Interviewer: What stands out at this site on the target, a bacterial GCN5-like N-acetyltransferase?

Designer: A leucine in a loop, flanked by acidic residues and lying next to a largely nonpolar helical surface.

Interviewer: The target sequence is: MTDDICIEWQVCGFEELTPGLLYELLKLRVDVFVVEQACAYPELDGKDQLADTRHLIGRVQDGSLAAYARILAPGVRFSDISFGRVVVAPLYRKKGLGHLLMKQILAAAGQLWPGCHITISAQTYLTAFYRSHGFVPVSDSYPEDGIDHIDMTHNPV

The starting design, a 92-residue minibinder, is: SPDDEELEDYIKVIELLITQAIIYFKINKEQSLEYLDMAMRIYERFLKRAEELGNEEALEKAEEIKERMKELYYSSGYATPELEEIYNKVLN

Modelled complex:
Amino acid sequence: MTDDICIEWQVCGFEELTPGLLYELLKLRVDVFVVEQACAYPELDGKDQLADTRHLIGRVQDGSLAAYARILAPGVRFSDISFGRVVVAPLYRKKGLGHLLMKQILAAAGQLWPGCHITISAQTYLTAFYRSHGFVPVSDSYPEDGIDHIDMTHNPV
Amino acid sequence: SPDDEELEDYIKVIELLITQAIIYFKINKEQSLEYLDMAMRIYERFLKRAEELGNEEALEKAEEIKERMKELYYSSGYATPELEEIYNKVLN
């Protein structure tokens, strides 16, 4: 039951990020994708400040950052819409927030670029999670920065 | 104050980015330069804001940060055209 946790969702371009919010989201990404995964992979890739990039932010009632994803316009990573940096802050894990975040990503993608497919490079251990949200695999597994990935696609939202 | 909090938040994010640039310097030079590039872009916003507010403490901090970024830039070798543009604006 997640009825005790209200999440306020916000979609921002890079120029709309306050310095405080930018600090919080970057620290969360580094803490999870670099420190926790013990992998010095390229966390910044020049895509955060592109004009059409959207930062999807979920905050709890006290203002703490609880969930985040980065949504990329068609043509940036794939010809389709893409997203990545999908993360739930450690304190808020195992409360169903990952599923809420995924629903928000799909809703945002459908609003921003109607009629477009979505393609992602997903870590393979999350394949069942993405399948449960309508994604299907479209590649074999491949290593990327020491972590196995698989491409998955979703029909237009 | 809200203005002081805003300036402190700028400093926090710039210092995070500089720290990451230093960590990556010998691991992945391209990644180090990506962190430095973002640090320089946020620094430009920070400096402008500190000047608008006339905040002398923040302006002193800005000079300290500028020198740290200068050291990283010159140690890294030549960077992208975008970084060179920011370098000329921020570090000169």

How do they meet?

Designer: That leucine is the target's Leu44, and it faces the binder's second helix. The binder's first helix runs along the target from Pro19 past Tyr23 to Val30. All structures and changes in binding here are computed, not measured.

Interviewer: Each trial alters the binder and is compared with the incumbent, the best design so far. What does Q31L+R41A do?

Designer: Predicted affinity decreases sharply. Binder Gln31 hydrogen-bonds to the backbone of target Leu44, which leucine's side chain cannot do, and binder Tyr24 also loses its bond to the target's Tyr41 backbone. Position 41 of the binder only grazes the target either way, so I suspect the lost hydrogen bonds, though the substitutions are not separated.

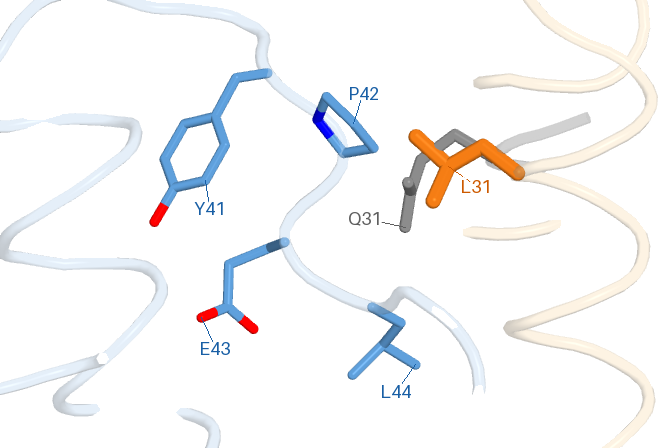
Q31L beside target Tyr41, Pro42, Glu43 and Leu44, with the old side chain gray, the new one orange and target residues blue. Here and below, any dashes link polar atoms that lie close in one sampled model; a bond that most other predictions lack is treated as absent in the text.

Interviewer: What about R45K?

Designer: It comes out ahead in the prediction and becomes the incumbent. Binder Arg45 hydrogen-bonds to the backbone of target Leu17, whereas lysine forms a salt bridge with target Glu15. Binder Met38 also gains contact with target Gln49. The charge is unchanged, so the benefit may come from where it sits.

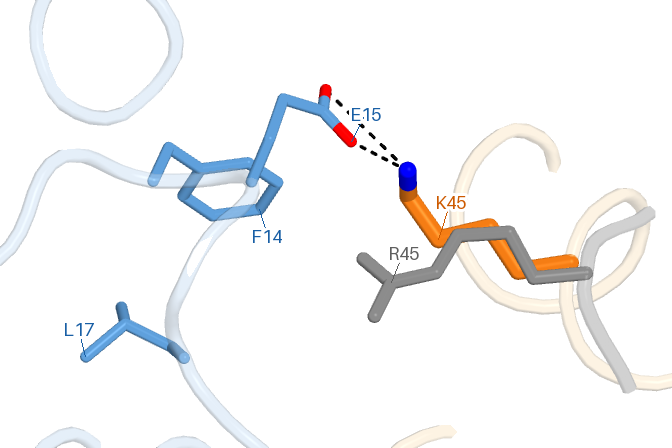
R45K with target Phe14, Glu15 and Leu17.

Interviewer: And D9E+L17F+I27E?

Designer: That scores far below the incumbent, and the binder no longer has a reliable predicted position. Its Asp9 normally rests against target Pro19 and Gly20, while its Leu17 and Ile27 only brush the target. With no trustworthy new contacts, I cannot single out a cause.

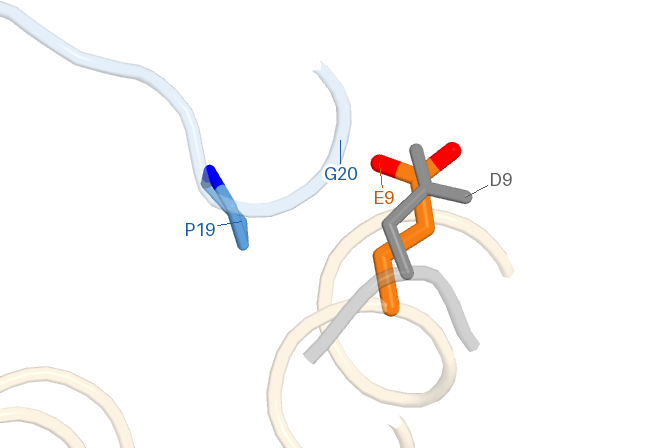
D9E near target Pro19 and Gly20.

Interviewer: How does V13A fare?

Designer: It is predicted to destabilize the complex. Binder Val13 nestles among target Pro19, Leu22 and Tyr23, and alanine keeps only the tyrosine. Binder Leu17 picks up target Leu26, but that apparently does not make up for the missing methyl groups.

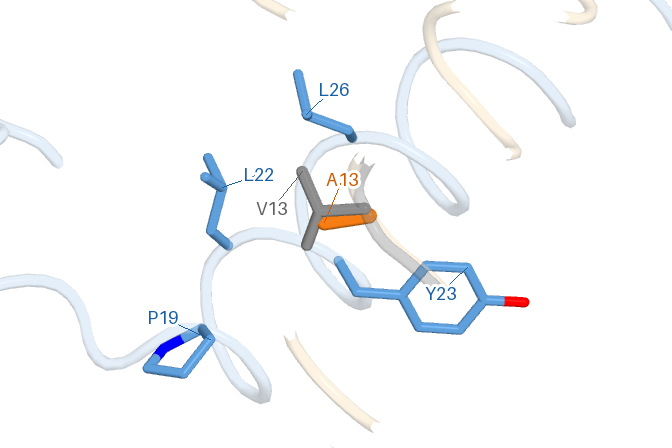
V13A among target Pro19, Leu22, Tyr23 and Leu26.

Interviewer: What happens with E34M+M38F?

Designer: Predicted affinity increases, and both substitutions are carried forward. Binder Glu34 hardly meets the acidic loop, while methionine lies against target Leu44 and Asp45. Phe38 gives up target Asp48 but keeps Leu44 and Gln49 and reaches Phe14 and Leu26. Removing a negative charge and filling a nonpolar hollow could both help.

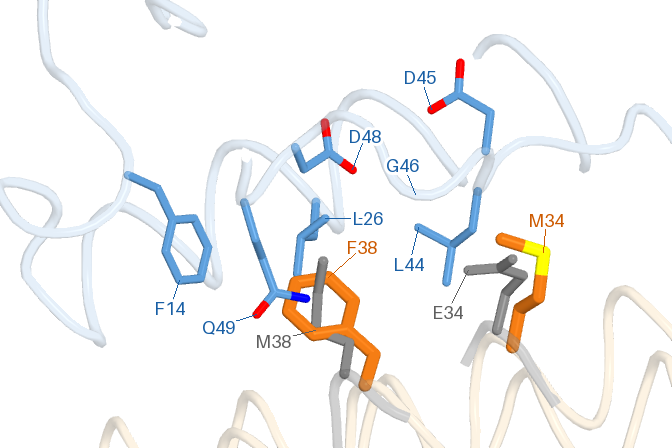
E34M+M38F with target Phe14, Leu26, Leu44, Asp45 and Gln49.

Interviewer: Then E6M+V13T+F38L?

Designer: It underperforms heavily in silico. Leucine at binder position 38 retains only target Gln49, losing the ring's nonpolar partners. Thr13 gains a hydrogen bond to the target's Pro19 backbone but loses its Tyr23, and position 6 touches Pro19 either way. Reduced hydrophobic contact is a plausible explanation.

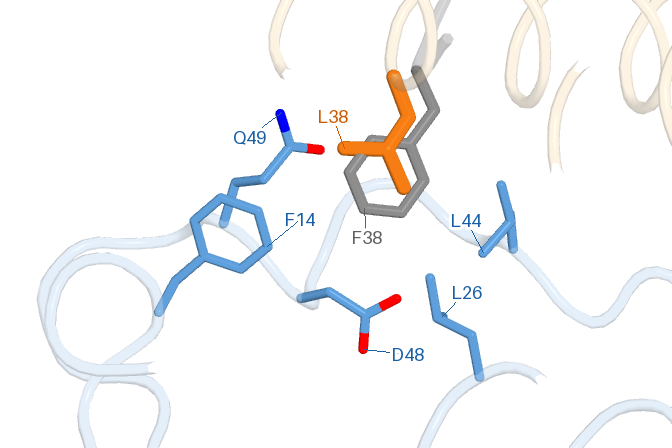
F38L with target Phe14, Leu26, Leu44 and Gln49.

Interviewer: What does D9I do alone?

Designer: Predicted affinity falls steeply, with no dependable placement of the binder. Its Asp9 sits by target Pro19 and Gly20, at the start of a helix, where a short, negatively charged side chain is often welcome. Isoleucine is bulkier and uncharged, though I can only guess which matters.

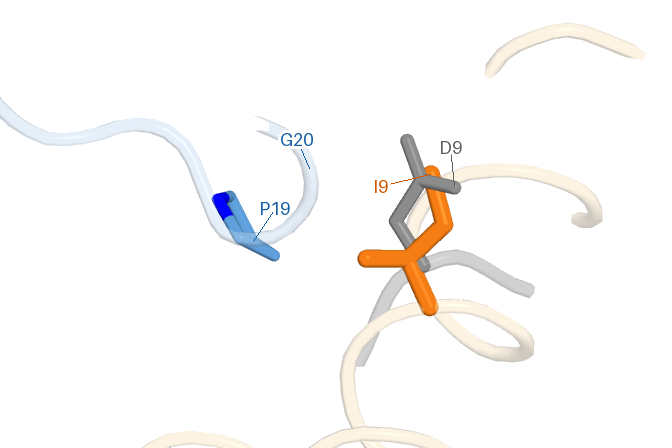
D9I next to target Pro19 and Gly20.

Interviewer: How about L16N+Y35N?

Designer: The pair comes out far behind in the prediction. Binder Leu16 lies across target Tyr23, Leu26 and Lys27, where asparagine makes no lasting contact. Asn35 only skims target Leu44, which the tyrosine covers, and binder positions 13, 20 and 24 lose contacts too. Small polar groups seem poorly suited to these greasy surfaces.

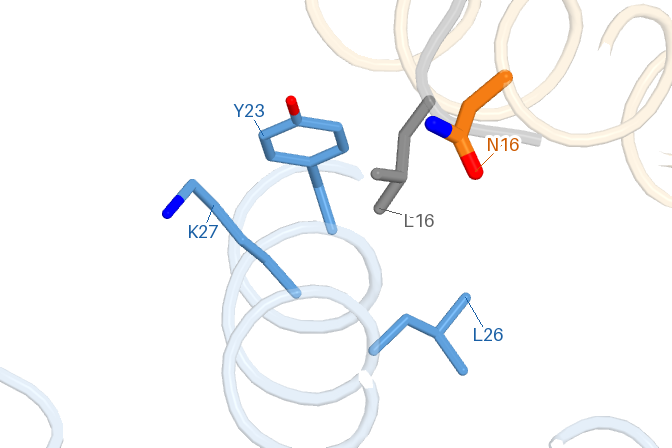
L16N facing target Tyr23, Leu26 and Lys27.

Interviewer: And L17F+F38I?

Designer: They are predicted to destabilize the complex severely, leaving the binding arrangement uncertain. Binder Leu17 just grazes target Leu26, which binder Phe38 also contacts. A new ring at 17 might crowd that space, or isoleucine might fit the hollow poorly. Both designs carrying Phe17 lose a clear placement, but neither tests it alone.

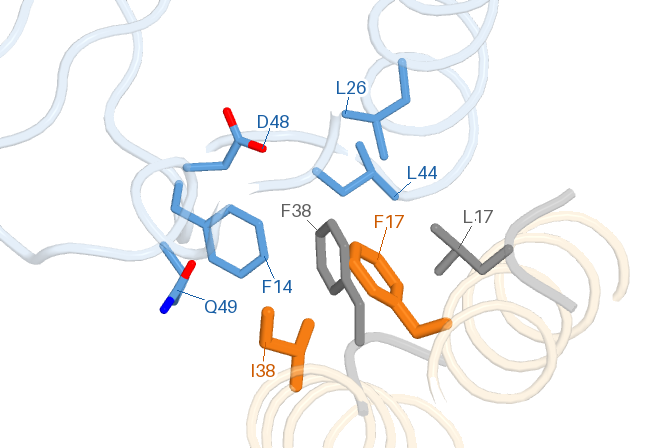
L17F+F38I around target Phe14, Leu26 and Leu44.

Interviewer: What is the result for D9V?

Designer: It scores far below the incumbent, and the prediction cannot settle where the binder sits. Valine is close to aspartate in size, so bulk alone is unlikely to explain the sensitivity beside target Pro19 and Gly20. Like isoleucine, it is nonpolar and branches next to the backbone, and either feature could be responsible.

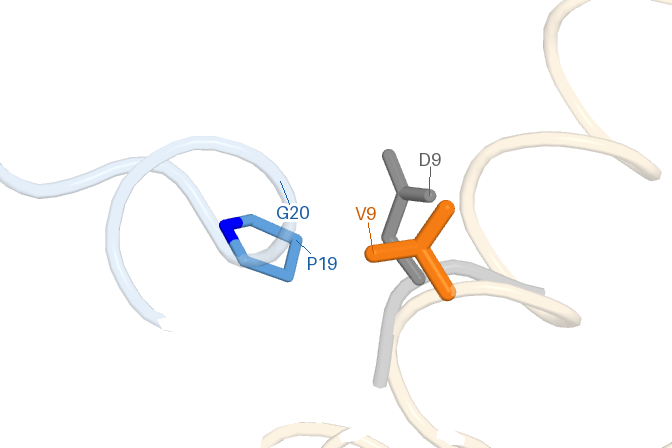
D9V beside target Pro19 and Gly20.

Interviewer: What comes of Q20M+I23Y+Y78E?

Designer: This design outperforms the incumbent in silico and replaces it. Binder Gln20 touches target Val30, and methionine extends that to Val34. The binder's new Tyr23 also reaches Val34, which isoleucine does not. Binder position 78 stays clear of the target. Covering the valines probably helps, although no substitution is isolated.

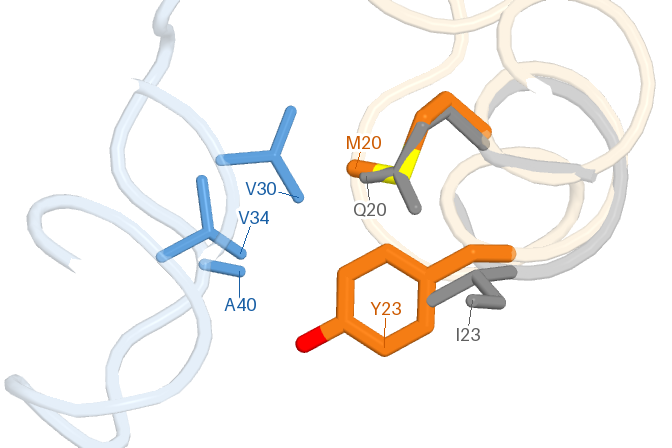
Q20M and I23Y with target Val30, Val34 and Ala40.

Interviewer: And M20S+Y35N?

Designer: Predicted affinity decreases. Serine at binder position 20 loses both target valines, presumably because it is short and polar, and binder Gln31 drops a hydrogen bond to the target's Glu43 backbone. Asn35 does keep contact with target Leu44 here. New contacts from binder Tyr24 and Phe38 apparently fail to compensate.

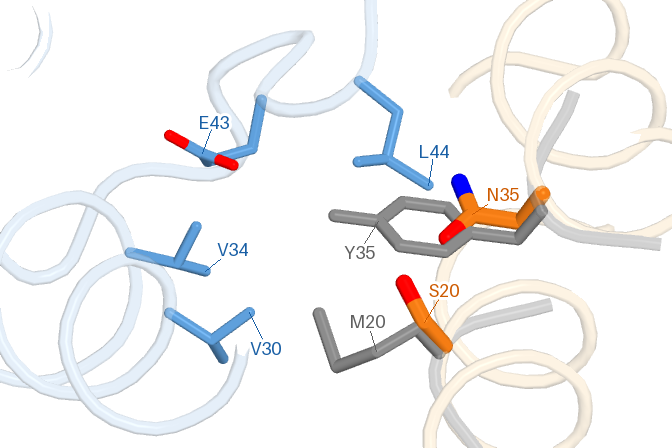
M20S+Y35N with target Val30, Val34, Glu43 and Leu44.

Interviewer: Where does Y10I+K45Q land?

Designer: Behind the incumbent in the prediction. Binder Ile10 still meets target Pro19, as tyrosine does, but neutral Gln45 cannot form the salt bridge with target Glu15. Binder Ile42 also slips off target Leu22. The lost charge pair is my likeliest explanation, though position 10 may contribute.

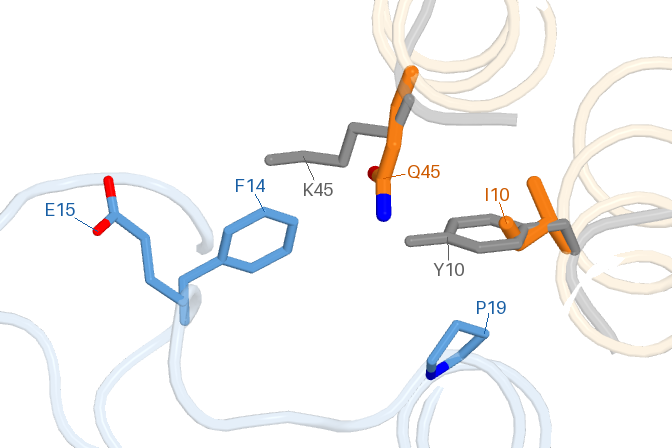
Y10I+K45Q near target Phe14, Glu15 and Pro19.

Interviewer: What about M20A+F38M+I42M?

Designer: There is a large drop in predicted affinity. Binder Ala20 reaches neither target valine, and Met38 loses target Leu26. Met42 adds target Phe14, but binder Leu16 parts from target Leu26 and Lys27, and binder Tyr23 from Val34. The first helix seems to loosen well beyond the substituted position.

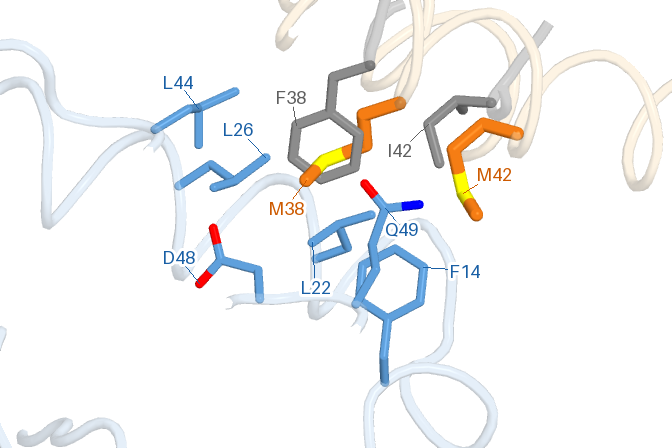
F38M and I42M with target Phe14, Leu22, Leu26 and Leu44.

Interviewer: How does L17I+M20R+Y24L compare?

Designer: It underperforms by a wide margin in silico. Binder Ile17 gains target Leu44, but Arg20 puts a charge by the valines and merely brushes Val34. Leu24 loses both the tyrosine's contact with target Ala40 and its hydrogen bond to the Tyr41 backbone, for which leucine has no hydroxyl. Binder Leu16, Tyr23 and Gln31 shed contacts as well.

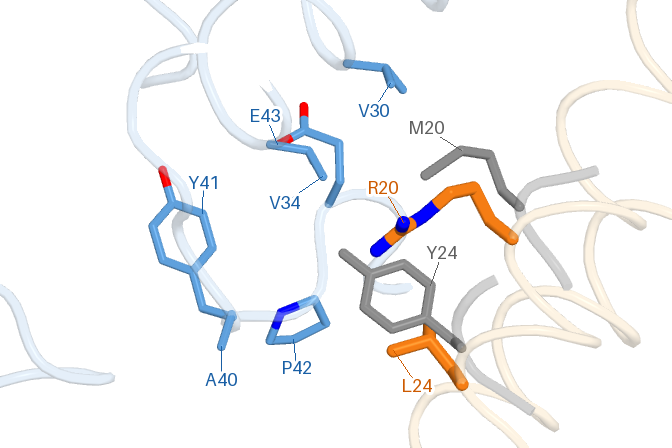
M20R and Y24L with target Val30, Val34, Ala40 and Tyr41.

Interviewer: And E6Y+Y35L+K45R?

Designer: The combination is predicted to destabilize the complex greatly, which the substituted residues' own contacts do not explain. Binder Tyr6 adds target Thr18, Leu35 still touches Leu44, and Arg45 keeps the Glu15 salt bridge, so lysine is not unique in making it. The losses are elsewhere, at binder Tyr23, Gln31 and Met34, perhaps reflecting a shift along the interface.

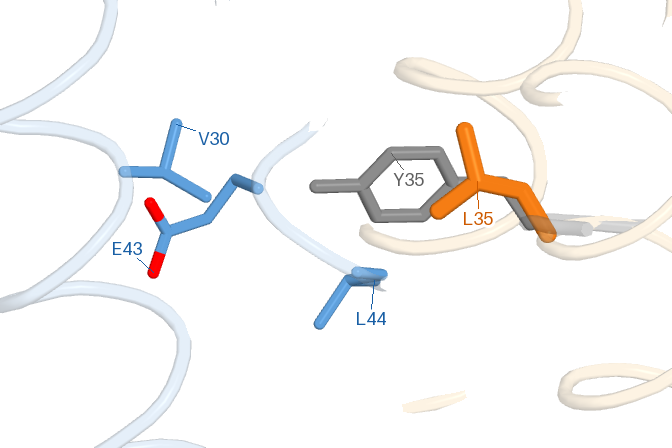
Y35L with target Val30, Glu43 and Leu44.

Interviewer: What does K12Y+Q31E+M34K give?

Designer: A design that scores far below the incumbent. Binder Tyr12 retains target Tyr23, and Glu31 is modelled with the same contacts as glutamine, but Lys34 largely lets go of target Leu44 and Asp45. That loss may matter, as may placing glutamate's charge against backbone carbonyls in an acidic loop. The contacts cannot decide between them.

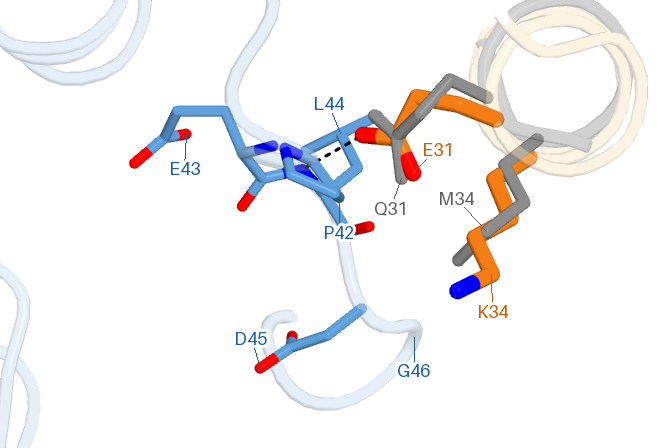
Q31E and M34K along target Pro42, Glu43, Leu44 and Asp45.

Interviewer: And L16E+F38L?

Designer: Predicted affinity decreases markedly. Binder Glu16 keeps only target Tyr23 and forms no salt bridge with nearby Lys27. Leu38 holds target Phe14 and Leu44 but loses Leu26 and Gln49. Neither position now covers Leu26, which plausibly accounts for some of the decline.

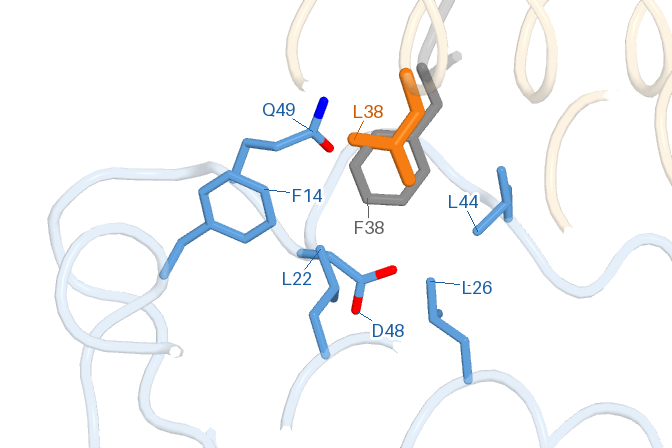
F38L among target Phe14, Leu22, Leu26, Leu44 and Gln49.

Interviewer: Which design is best overall?

Designer: The one carrying Q20M+I23Y+E34M+M38F+R45K+Y78E. It comes out far ahead of the start in the prediction, with a confidently modelled interface.

Its sequence is: SPDDEELEDYIKVIELLITMAIYYFKINKEQSLMYLDFAMRIYEKFLKRAEELGNEEALEKAEEIKERMKELYYSSGEATPELEEIYNKVLN

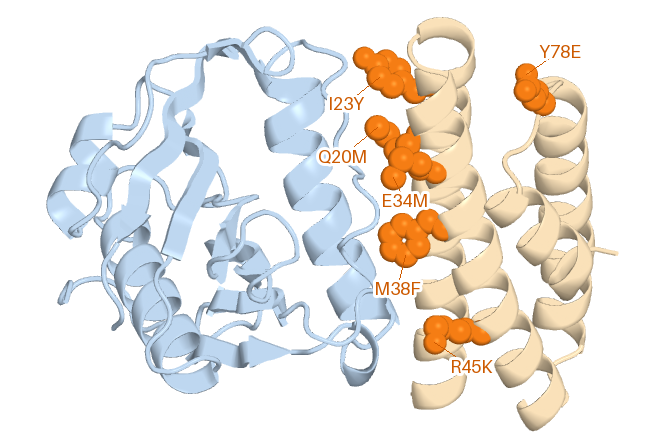
The final complex, with the target pale blue, the binder pale orange and side chains that differ from the start as orange spheres.

Interviewer: So what does this target want from a binder?

Designer: The predictions favor a continuous nonpolar face. On the binder's first helix, that means Val13 and Leu16 over the target's Leu22, Tyr23 and Leu26, with Met20 and the binder's own Tyr23 covering the valine patch. On the second, they favor Phe38 between target Phe14, Leu26 and Leu44, with Met34 and Tyr35 also against Leu44.

Around that face, they favor specific polar groups on the binder: Asp9 by target Pro19 and Gly20, Tyr24 and Gln31 bonding to the loop's backbone, and Lys45 paired with target Glu15.

The clearest things to avoid, each tested alone, are isoleucine or valine at binder position 9 and alanine at 13. Designs with polar residues at 16, small or charged ones at 20, phenylalanine at 17, or any replacement for Phe38 also have lower predicted affinity, but those warnings are less certain because other substitutions always accompany them.